# Mutating a minibinder against a Natrialbaceae response regulator receiver protein

Target: MSDPTYVGDILLIEDNPGDVRLTHEMFTEAGMYGTHYVANDGDDAVDFLHRRGDYGDAPRPNLILLDWYFPNTSGRTVLQAIKRDASLQHIPVVVLTGVLSEFHDLQSEQPGADAYVLKPIEPADLRRIVDEFSLGQELV

Starting binder: MTKNEQKKKVDEWLDEFFDELQEKSDEKISKELVLELMREMSNKRKDWLNGKIDLEEFEKYYEEKMKAVKAQ

The two are predicted to dock like this:
Amino acid sequence: MSDPTYVGDILLIEDNPGDVRLTHEMFTEAGMYGTHYVANDGDDAVDFLHRRGDYGDAPRPNLILLDWYFPNTSGRTVLQAIKRDASLQHIPVVVLTGVLSEFHDLQSEQPGADAYVLKPIEPADLRRIVDEFSLGQELV
Amino acid sequence: MTKNEQKKKVDEWLDEFFDELQEKSDEKISKELVLELMREMSNKRKDWLNGKIDLEEFEKYYEEKMKAVKAQ
């Protein structure tokens, strides 16, 4: 039995309620805990990150999980907004996609994400992310 | 049906399946099995997204799994 790991404030940018639930369960299975925030579209995500409107008290997330496909806003638009903003560009962004060709093609795009994961995200992916970006703090 | 329309239907099936699993979680289906079934359905959707199975094959899989879960 491993000790739980606190990973801080996590922004999940995902429009599918099922994928949101599965992602939360994968964090729990990995023993990784934190405050999860969900934005269901790219404009809402950008408002969260810039603390606009009702988000005036929103934290700066320690990790952003960005689903690449939205009906209304492309993941590329959101990624660019994050990576081209000096106040946000240091936040790790992990792009999620269920499409193999996107997974391969996206790794050559600029600006690029910090990591890429094929959906569904698994506990092993989360452990790799936490380790790679030094996000975890062991809870005792 | 366009690919976008198919994706919307597939996503709706996934949401319905997860709702049924959550309703039965920890009472009629263990939390561990709920998570495994969620993972399996998500992986099957990935198979459809990547062309390993077509929409009819995914629907058949969904209906068999949903029937089994509802029988619990």

All structures and outcomes here were computed, so every verdict on binding rests on how a predicted interface was rated, not on a measurement.

## Round 1: p.Asn43Arg + p.Leu49Tyr

In the binder's second helix, Asn43 rested against target Pro120 and Leu49 against target Gly98, both loop residues. The pair of mutations was expected to weaken the complex greatly and was dropped. No reliable binding arrangement emerged. Tyrosine may have been too bulky so close to the target's backbone, but the arginine could also have been responsible.

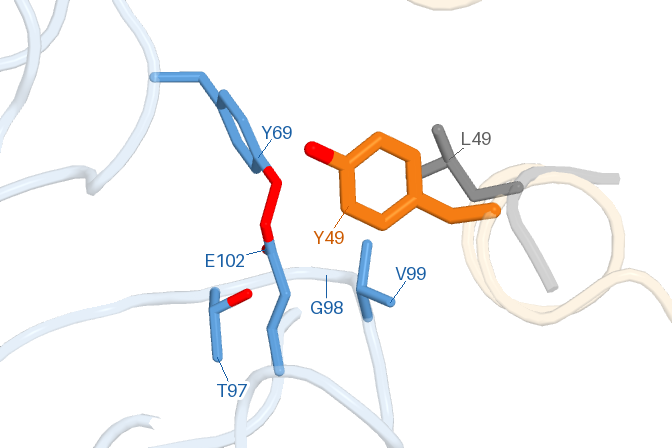
Close-up of p.Leu49Tyr near target Tyr69, Gly98 and Val99, with the old side chain gray, the new one orange and target residues blue. Each close-up shows one of several predicted models, with close polar atoms joined by dashes; some don't hold up in repeat predictions, and the text doesn't count them.

## Round 2: p.Lys7His

Lys7, in the binder's first helix, lay against target Tyr69. The variant was predicted to underperform the best design so far and was set aside. It could not be placed confidently on the target, leaving no contacts to explain the result.

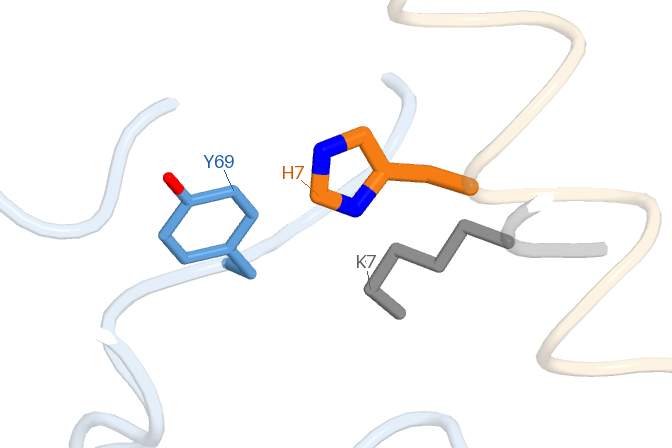
Close-up of p.Lys7His with target Tyr69.

## Round 3: p.Lys3Arg + p.Arg39Leu

Lys3, near the binder's N-terminus, had no consistent partner. Arg39, in the second helix, touched target Met26 and formed salt bridges with Glu29 and Glu122. With both mutations introduced, predicted binding improved, and they were carried forward.

Arg3 also stayed clear of the target, while Leu39 settled against target Leu22, Met26 and Pro120. Covering that hydrophobic patch was plausibly worth more than the lost salt bridges, although the leucine was not tested alone.

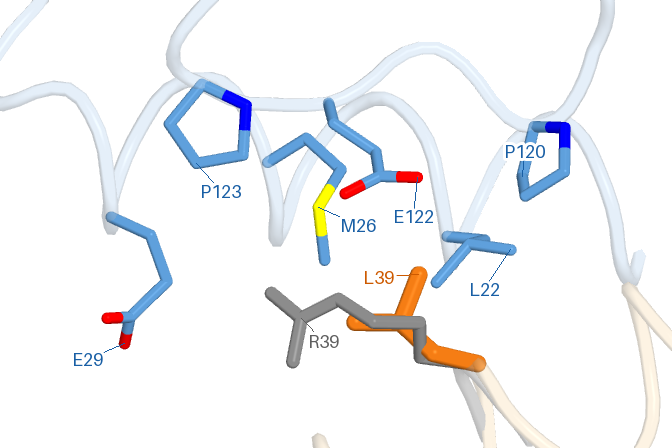
Close-up of p.Arg39Leu with target Leu22, Met26, Glu29, Pro120 and Glu122.

## Round 4: p.Asp19Pro + p.Lys46Pro

Binder Asp19 formed a salt bridge with target Arg21, and binder Lys46 hydrogen-bonded to the backbone of target Lys119. These mutations were expected to destabilize the complex severely and were discarded. The prediction gave no dependable complex. Proline can replace neither interaction and lacks the backbone NH that a helix needs, so both binder helices may have suffered.

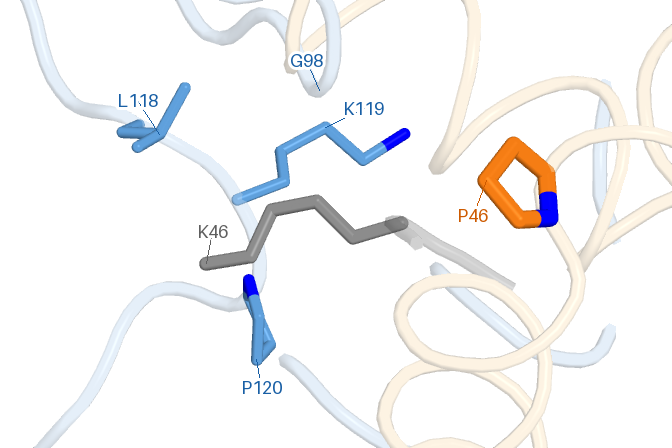
Close-up of p.Lys46Pro, laid onto the earlier design's pose, with target Gly98, Leu118, Lys119 and Pro120.

## Round 5: p.Asp19Gln + p.Leu35Asn

Binder Asp19 paired with target Arg21, while Leu35, in the second helix, leaned on Glu25, Met26 and Glu29 of the target's helix. This binder fell far short of the best design so far in the predictions and was not kept. Its position on the target was uncertain. Losing the negative charge, losing the nonpolar surface, or both could have been the cause.

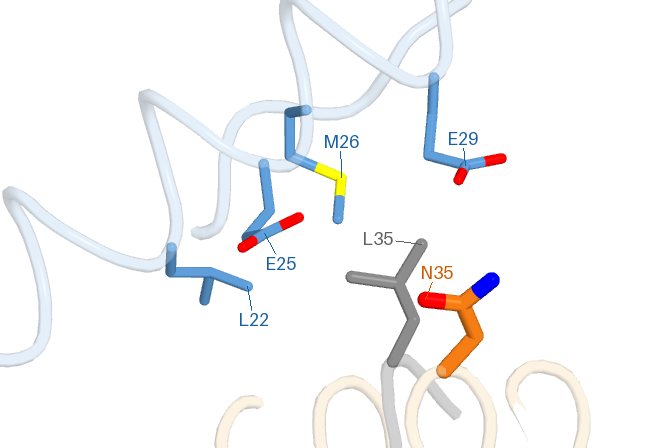
Close-up of p.Leu35Asn, laid onto the earlier design's pose, with target Leu22, Glu25, Met26 and Glu29.

## Round 6: p.Lys31Arg

Lys31, early in the binder's second helix, made no lasting contact. Once arginine replaced it, modelled binding improved, and this became the best design so far.

Arg31 formed salt bridges with target Glu25 and Glu29, which sit a helical turn apart. The charge was unchanged, so the gain probably came from arginine's longer reach and broad guanidinium group, which can engage neighboring carboxylates together.

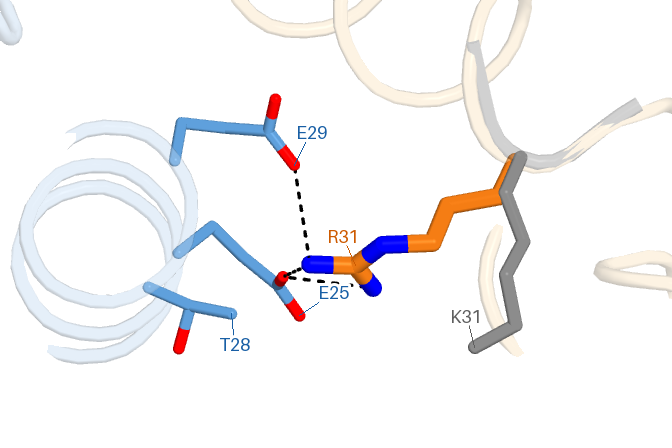
Close-up of p.Lys31Arg with target Glu25, Thr28 and Glu29.

## Round 7: p.Lys7Arg + p.Asp19Glu + p.Leu35Glu

Binder Lys7 touched target Tyr69, Asp19 paired with target Arg21, and Leu35 lay across target Glu25 and Glu29. The combination was expected to leave a much weaker complex and was rejected. No trustworthy docking was found. The first two mutations preserved charge, whereas Glu35 would have put an acid beside the target's glutamates. Repulsion was therefore a reasonable suspect, though it was not isolated.

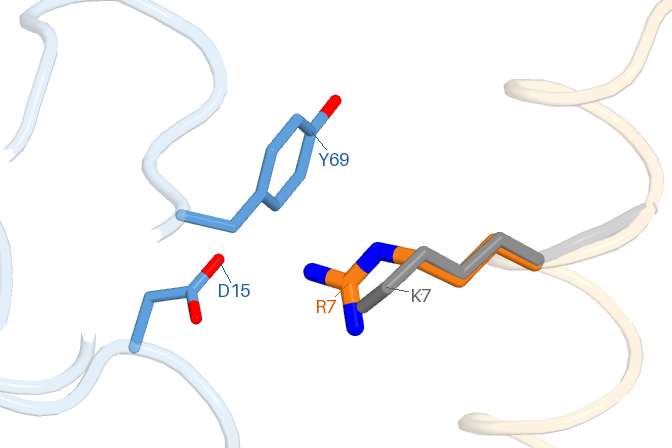
Close-up of p.Lys7Arg, laid onto the earlier design's pose, with target Asp15 and Tyr69.

## Round 8: p.Asp11Asn + p.Leu14Gln

In the binder's first helix, Asp11 hydrogen-bonded to target Asn16 and Leu14 covered target Gly18. The variant was computed to do worse than the best design so far and went no further.

Asn11 kept the hydrogen bond, but Gln14 only grazed target Asn16, Gly18 and Asp19. Binder Asp15, Phe18 and Asn50 also lost their packing with target Pro17, Leu22 and Leu100, respectively. Glycine leaves a flat spot on a helix, and polar glutamine probably covered it less well than leucine, though both mutations may have contributed.

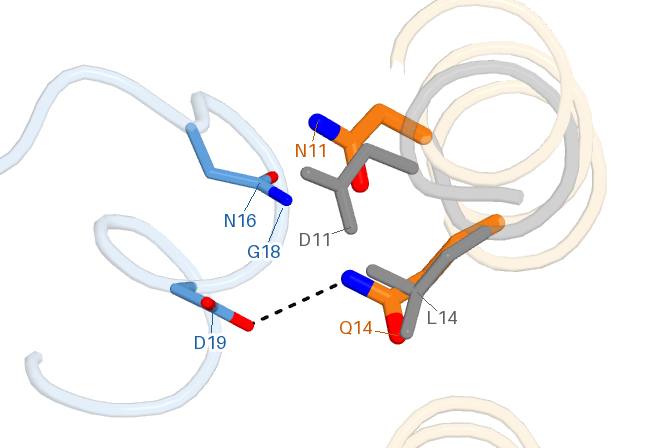
Close-up of p.Leu14Gln and p.Asp11Asn with target Asn16, Gly18 and Asp19.

## Round 9: p.Lys7Ser + p.Lys46Leu

Binder Lys7 rested on target Tyr69. Lys46 ran alongside target Gly98 and Leu118 and hydrogen-bonded to the Lys119 backbone. With these mutations in place, predicted binding weakened, so neither was retained.

Ser7 no longer reached Tyr69, and Leu46 touched Gly98 and Lys119 without the hydrogen bond. Elsewhere, binder Phe18 shifted from target Leu22 to Arg21 and Met38 met Glu25, while Asp15 and Ser42 slipped off Pro17 and Pro120. Either the shorter side chain at 7 or the missing donor at 46 could have explained the decline.

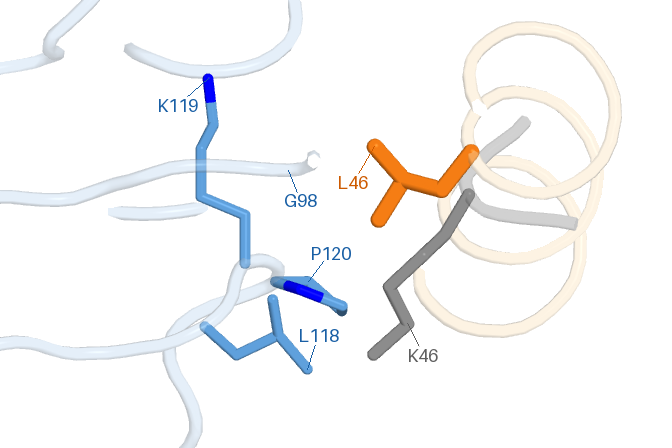
Close-up of p.Lys46Leu with target Gly98, Leu118, Lys119 and Pro120.

## Round 10: p.Asp15Asn + p.Ser42Thr

Binder Asp15 touched target Pro17 and hydrogen-bonded to the Gly18 backbone, while Ser42 sat against target Pro120. The mutations were expected to leave the complex about as strong as before and were not adopted.

Asn15 kept the hydrogen bond but left Pro17. Thr42 held Pro120 and also reached target Leu22, which binder Phe18 released. Small gains and losses may have cancelled out.

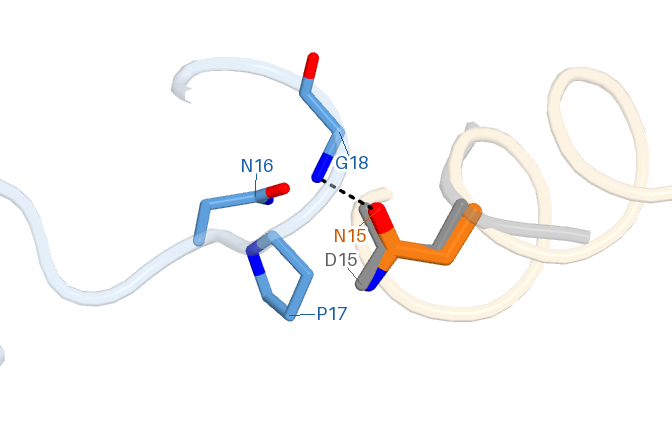
Close-up of p.Asp15Asn with target Asn16, Pro17 and Gly18.

## Round 11: p.Leu35Phe + p.Asn43Ser

Binder Leu35 contacted target Glu25 and Glu29, and Asn43 contacted target Pro120. In the model, this binder trailed the best design so far by a wide margin and was abandoned. Its binding mode was unresolved. A rigid ring may have fitted poorly at 35, or serine may have been too small to cover Pro120.

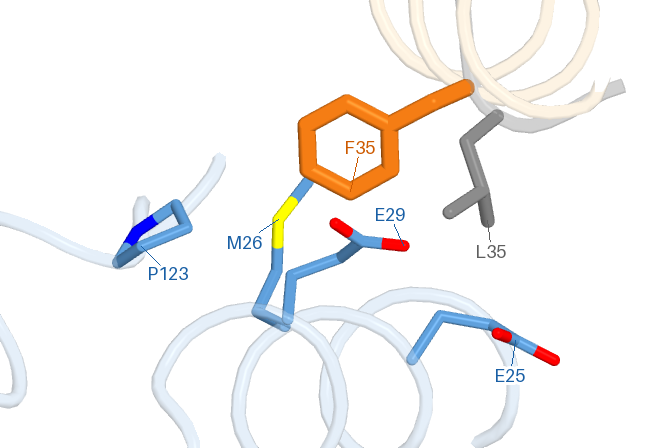
Close-up of p.Leu35Phe with target Glu25, Met26, Glu29 and Pro123.

## Round 12: p.Gln22Arg + p.Leu39Arg + p.Asn50Asp

Binder Gln22 only brushed target Arg21, and Leu39 covered target Leu22, Met26 and Pro120. Asn50 hydrogen-bonded to the backbone of target Gly98 and Leu100. When all three were changed, predicted binding dropped sharply, and the variant was discarded.

No convincing complex emerged. Arg22 would have brought a like charge near target Arg21, Arg39 undid the leucine from round 3, and aspartate lacks asparagine's side-chain hydrogen-bond donor. The starting binder had docked with Arg39, so that reversal alone seemed unlikely to explain everything.

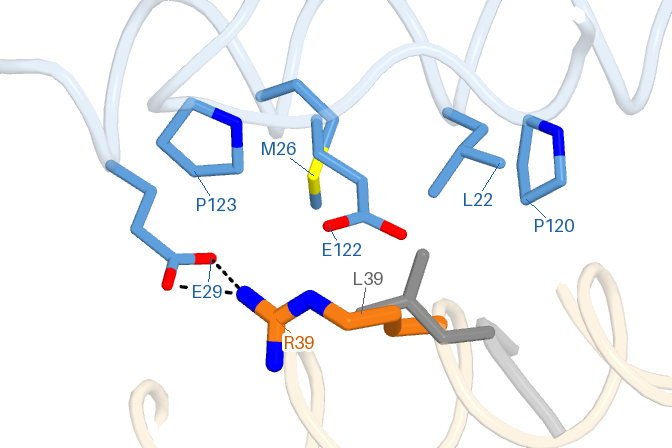
Close-up of p.Leu39Arg with target Leu22, Met26, Glu29, Pro120 and Glu122.

## Round 13: p.Asp11Asn + p.Asn43Tyr + p.Lys46Arg

Binder Asp11 hydrogen-bonded to target Asn16, and Asn43 touched target Pro120. Lys46 contacted target Gly98, Leu118 and the Lys119 backbone. This set was expected to strengthen the complex, and all three mutations were carried forward.

Asn11 preserved the Asn16 interaction, and Arg46 kept Leu118 and the backbone hydrogen bond while leaving Gly98. Tyr43 lay against Pro120 and Glu122 and hydrogen-bonded to the latter. Binder Leu39 also gained Glu122, while Phe18 lost Leu22. Aromatic rings stack well on proline, making tyrosine an appealing explanation, but the credit could not be divided. Asn11's presence here also pointed toward Gln14 as the problem in round 8.

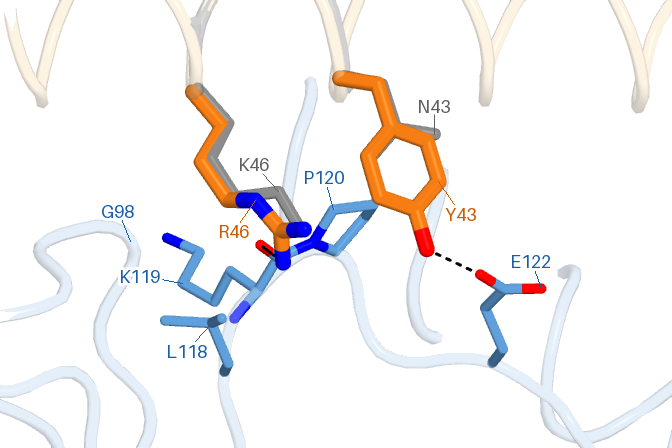
Close-up of p.Lys46Arg and p.Asn43Tyr with target Gly98, Leu118, Lys119, Pro120 and Glu122.

## Round 14: p.Lys7His

Binder Lys7 still lay against target Tyr69. The variant was predicted to perform much like the best design so far, and lysine stayed. His7 maintained the Tyr69 contact. The same mutation had fared worse in round 2, so the improved interface may have become more forgiving, though the contacts did not establish why.

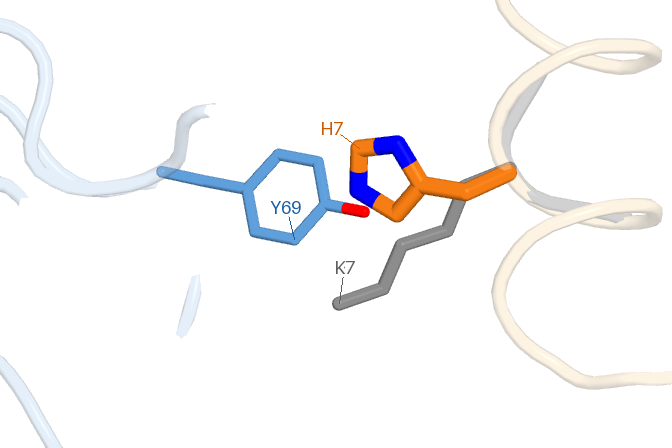
Close-up of p.Lys7His beside target Tyr69.

## Round 15: p.Arg31Asn

Binder Arg31 formed salt bridges with target Glu25 and Glu29. With asparagine there, modelled binding weakened, and arginine was retained. Short, neutral Asn31 found no regular partner. Together with round 6, this suggested that the position needed both positive charge and arginine's reach.

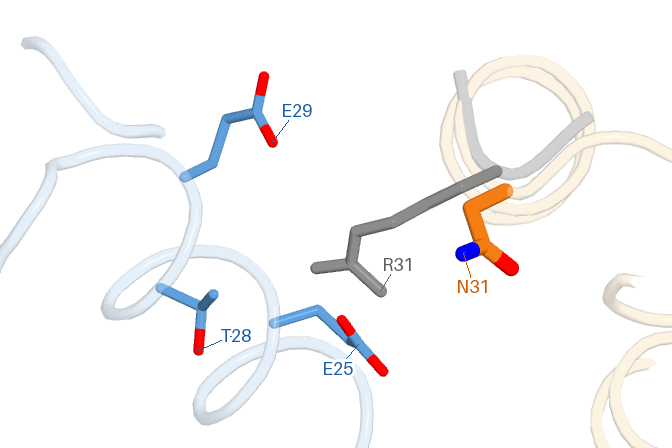
Close-up of p.Arg31Asn with target Glu25, Thr28 and Glu29.

## Round 16: p.Leu35Tyr

Binder Leu35 lay across target Glu25 and Glu29. The mutation was expected to weaken the complex and was not kept.

Tyr35 touched only Glu29, and neighboring Arg31 lost its salt bridge to that residue. Farther away, binder Lys7 and Leu14 lost target Tyr69 and Gly18. The larger ring may have crowded Arg31 and tilted the binder, consistent with a site suited to a medium-sized aliphatic side chain.

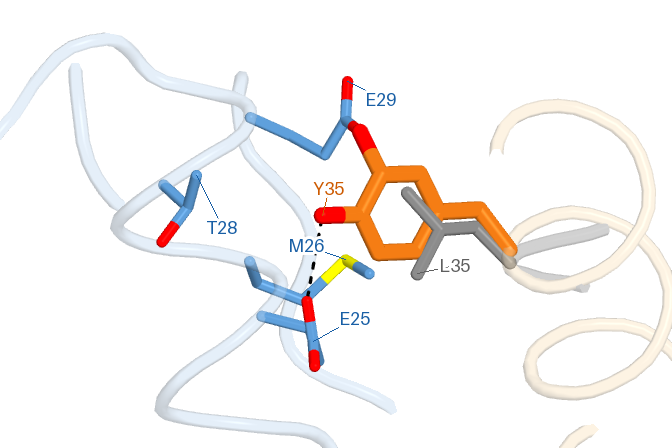
Close-up of p.Leu35Tyr with target Glu25, Met26, Thr28 and Glu29.

## The overall best design

The design from round 13 came out on top: MTRNEQKKKVNEWLDEFFDELQEKSDEKISRELVLELMLEMSYKRRDWLNGKIDLEEFEKYYEEKMKAVKAQ

It carried p.Lys3Arg + p.Asp11Asn + p.Lys31Arg + p.Arg39Leu + p.Asn43Tyr + p.Lys46Arg. It was predicted to bind far better than the starting binder, with a confidently modelled interface.

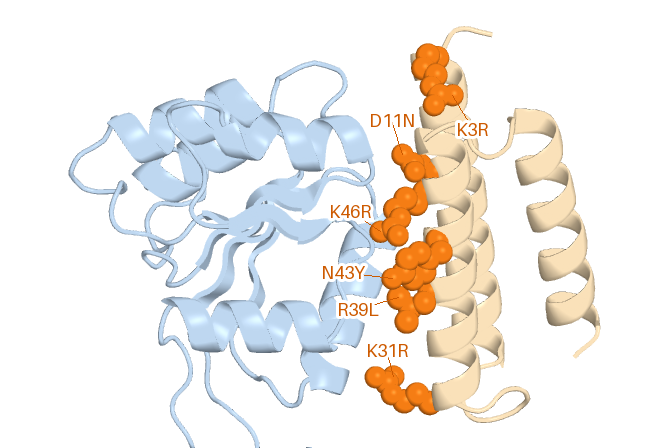
The whole final complex, with the target pale blue, the binder pale orange and the side chains that differ from the start as orange spheres.

## What this target wants from a binder

Along the binder's second helix, the predictions favored arginine at 31 for target Glu25 and Glu29, with leucine beside it at 35. These two preferences had direct support from single mutations. Combined mutations supported leucine at 39 over target Leu22, Met26 and Pro120, tyrosine at 43 against Pro120 and Glu122, and a long hydrogen-bond donor at 46 for the Lys119 backbone. The best model also kept Leu49 and Asn50 against the target's Gly98–Leu100 loop. Binder Met38 on target Arg21 and Leu22, and binder Arg45 paired with target Asp19, were never varied.

Along the first helix, the favored arrangement had lysine or histidine at 7 against target Tyr69, a hydrogen-bonding residue at 11 for Asn16, leucine at 14 over Gly18, and aspartate at 19 for Arg21. Every variant that replaced binder Asp19 fared much worse, though each carried other mutations.

The predictions argued against tyrosine at 35 and a short, neutral residue at 31. Less certainly, they disfavored phenylalanine or polar residues at 35, prolines within the helices, like charges facing the target's charged residues, and side chains unable to keep the hydrogen bonds to its loop backbones.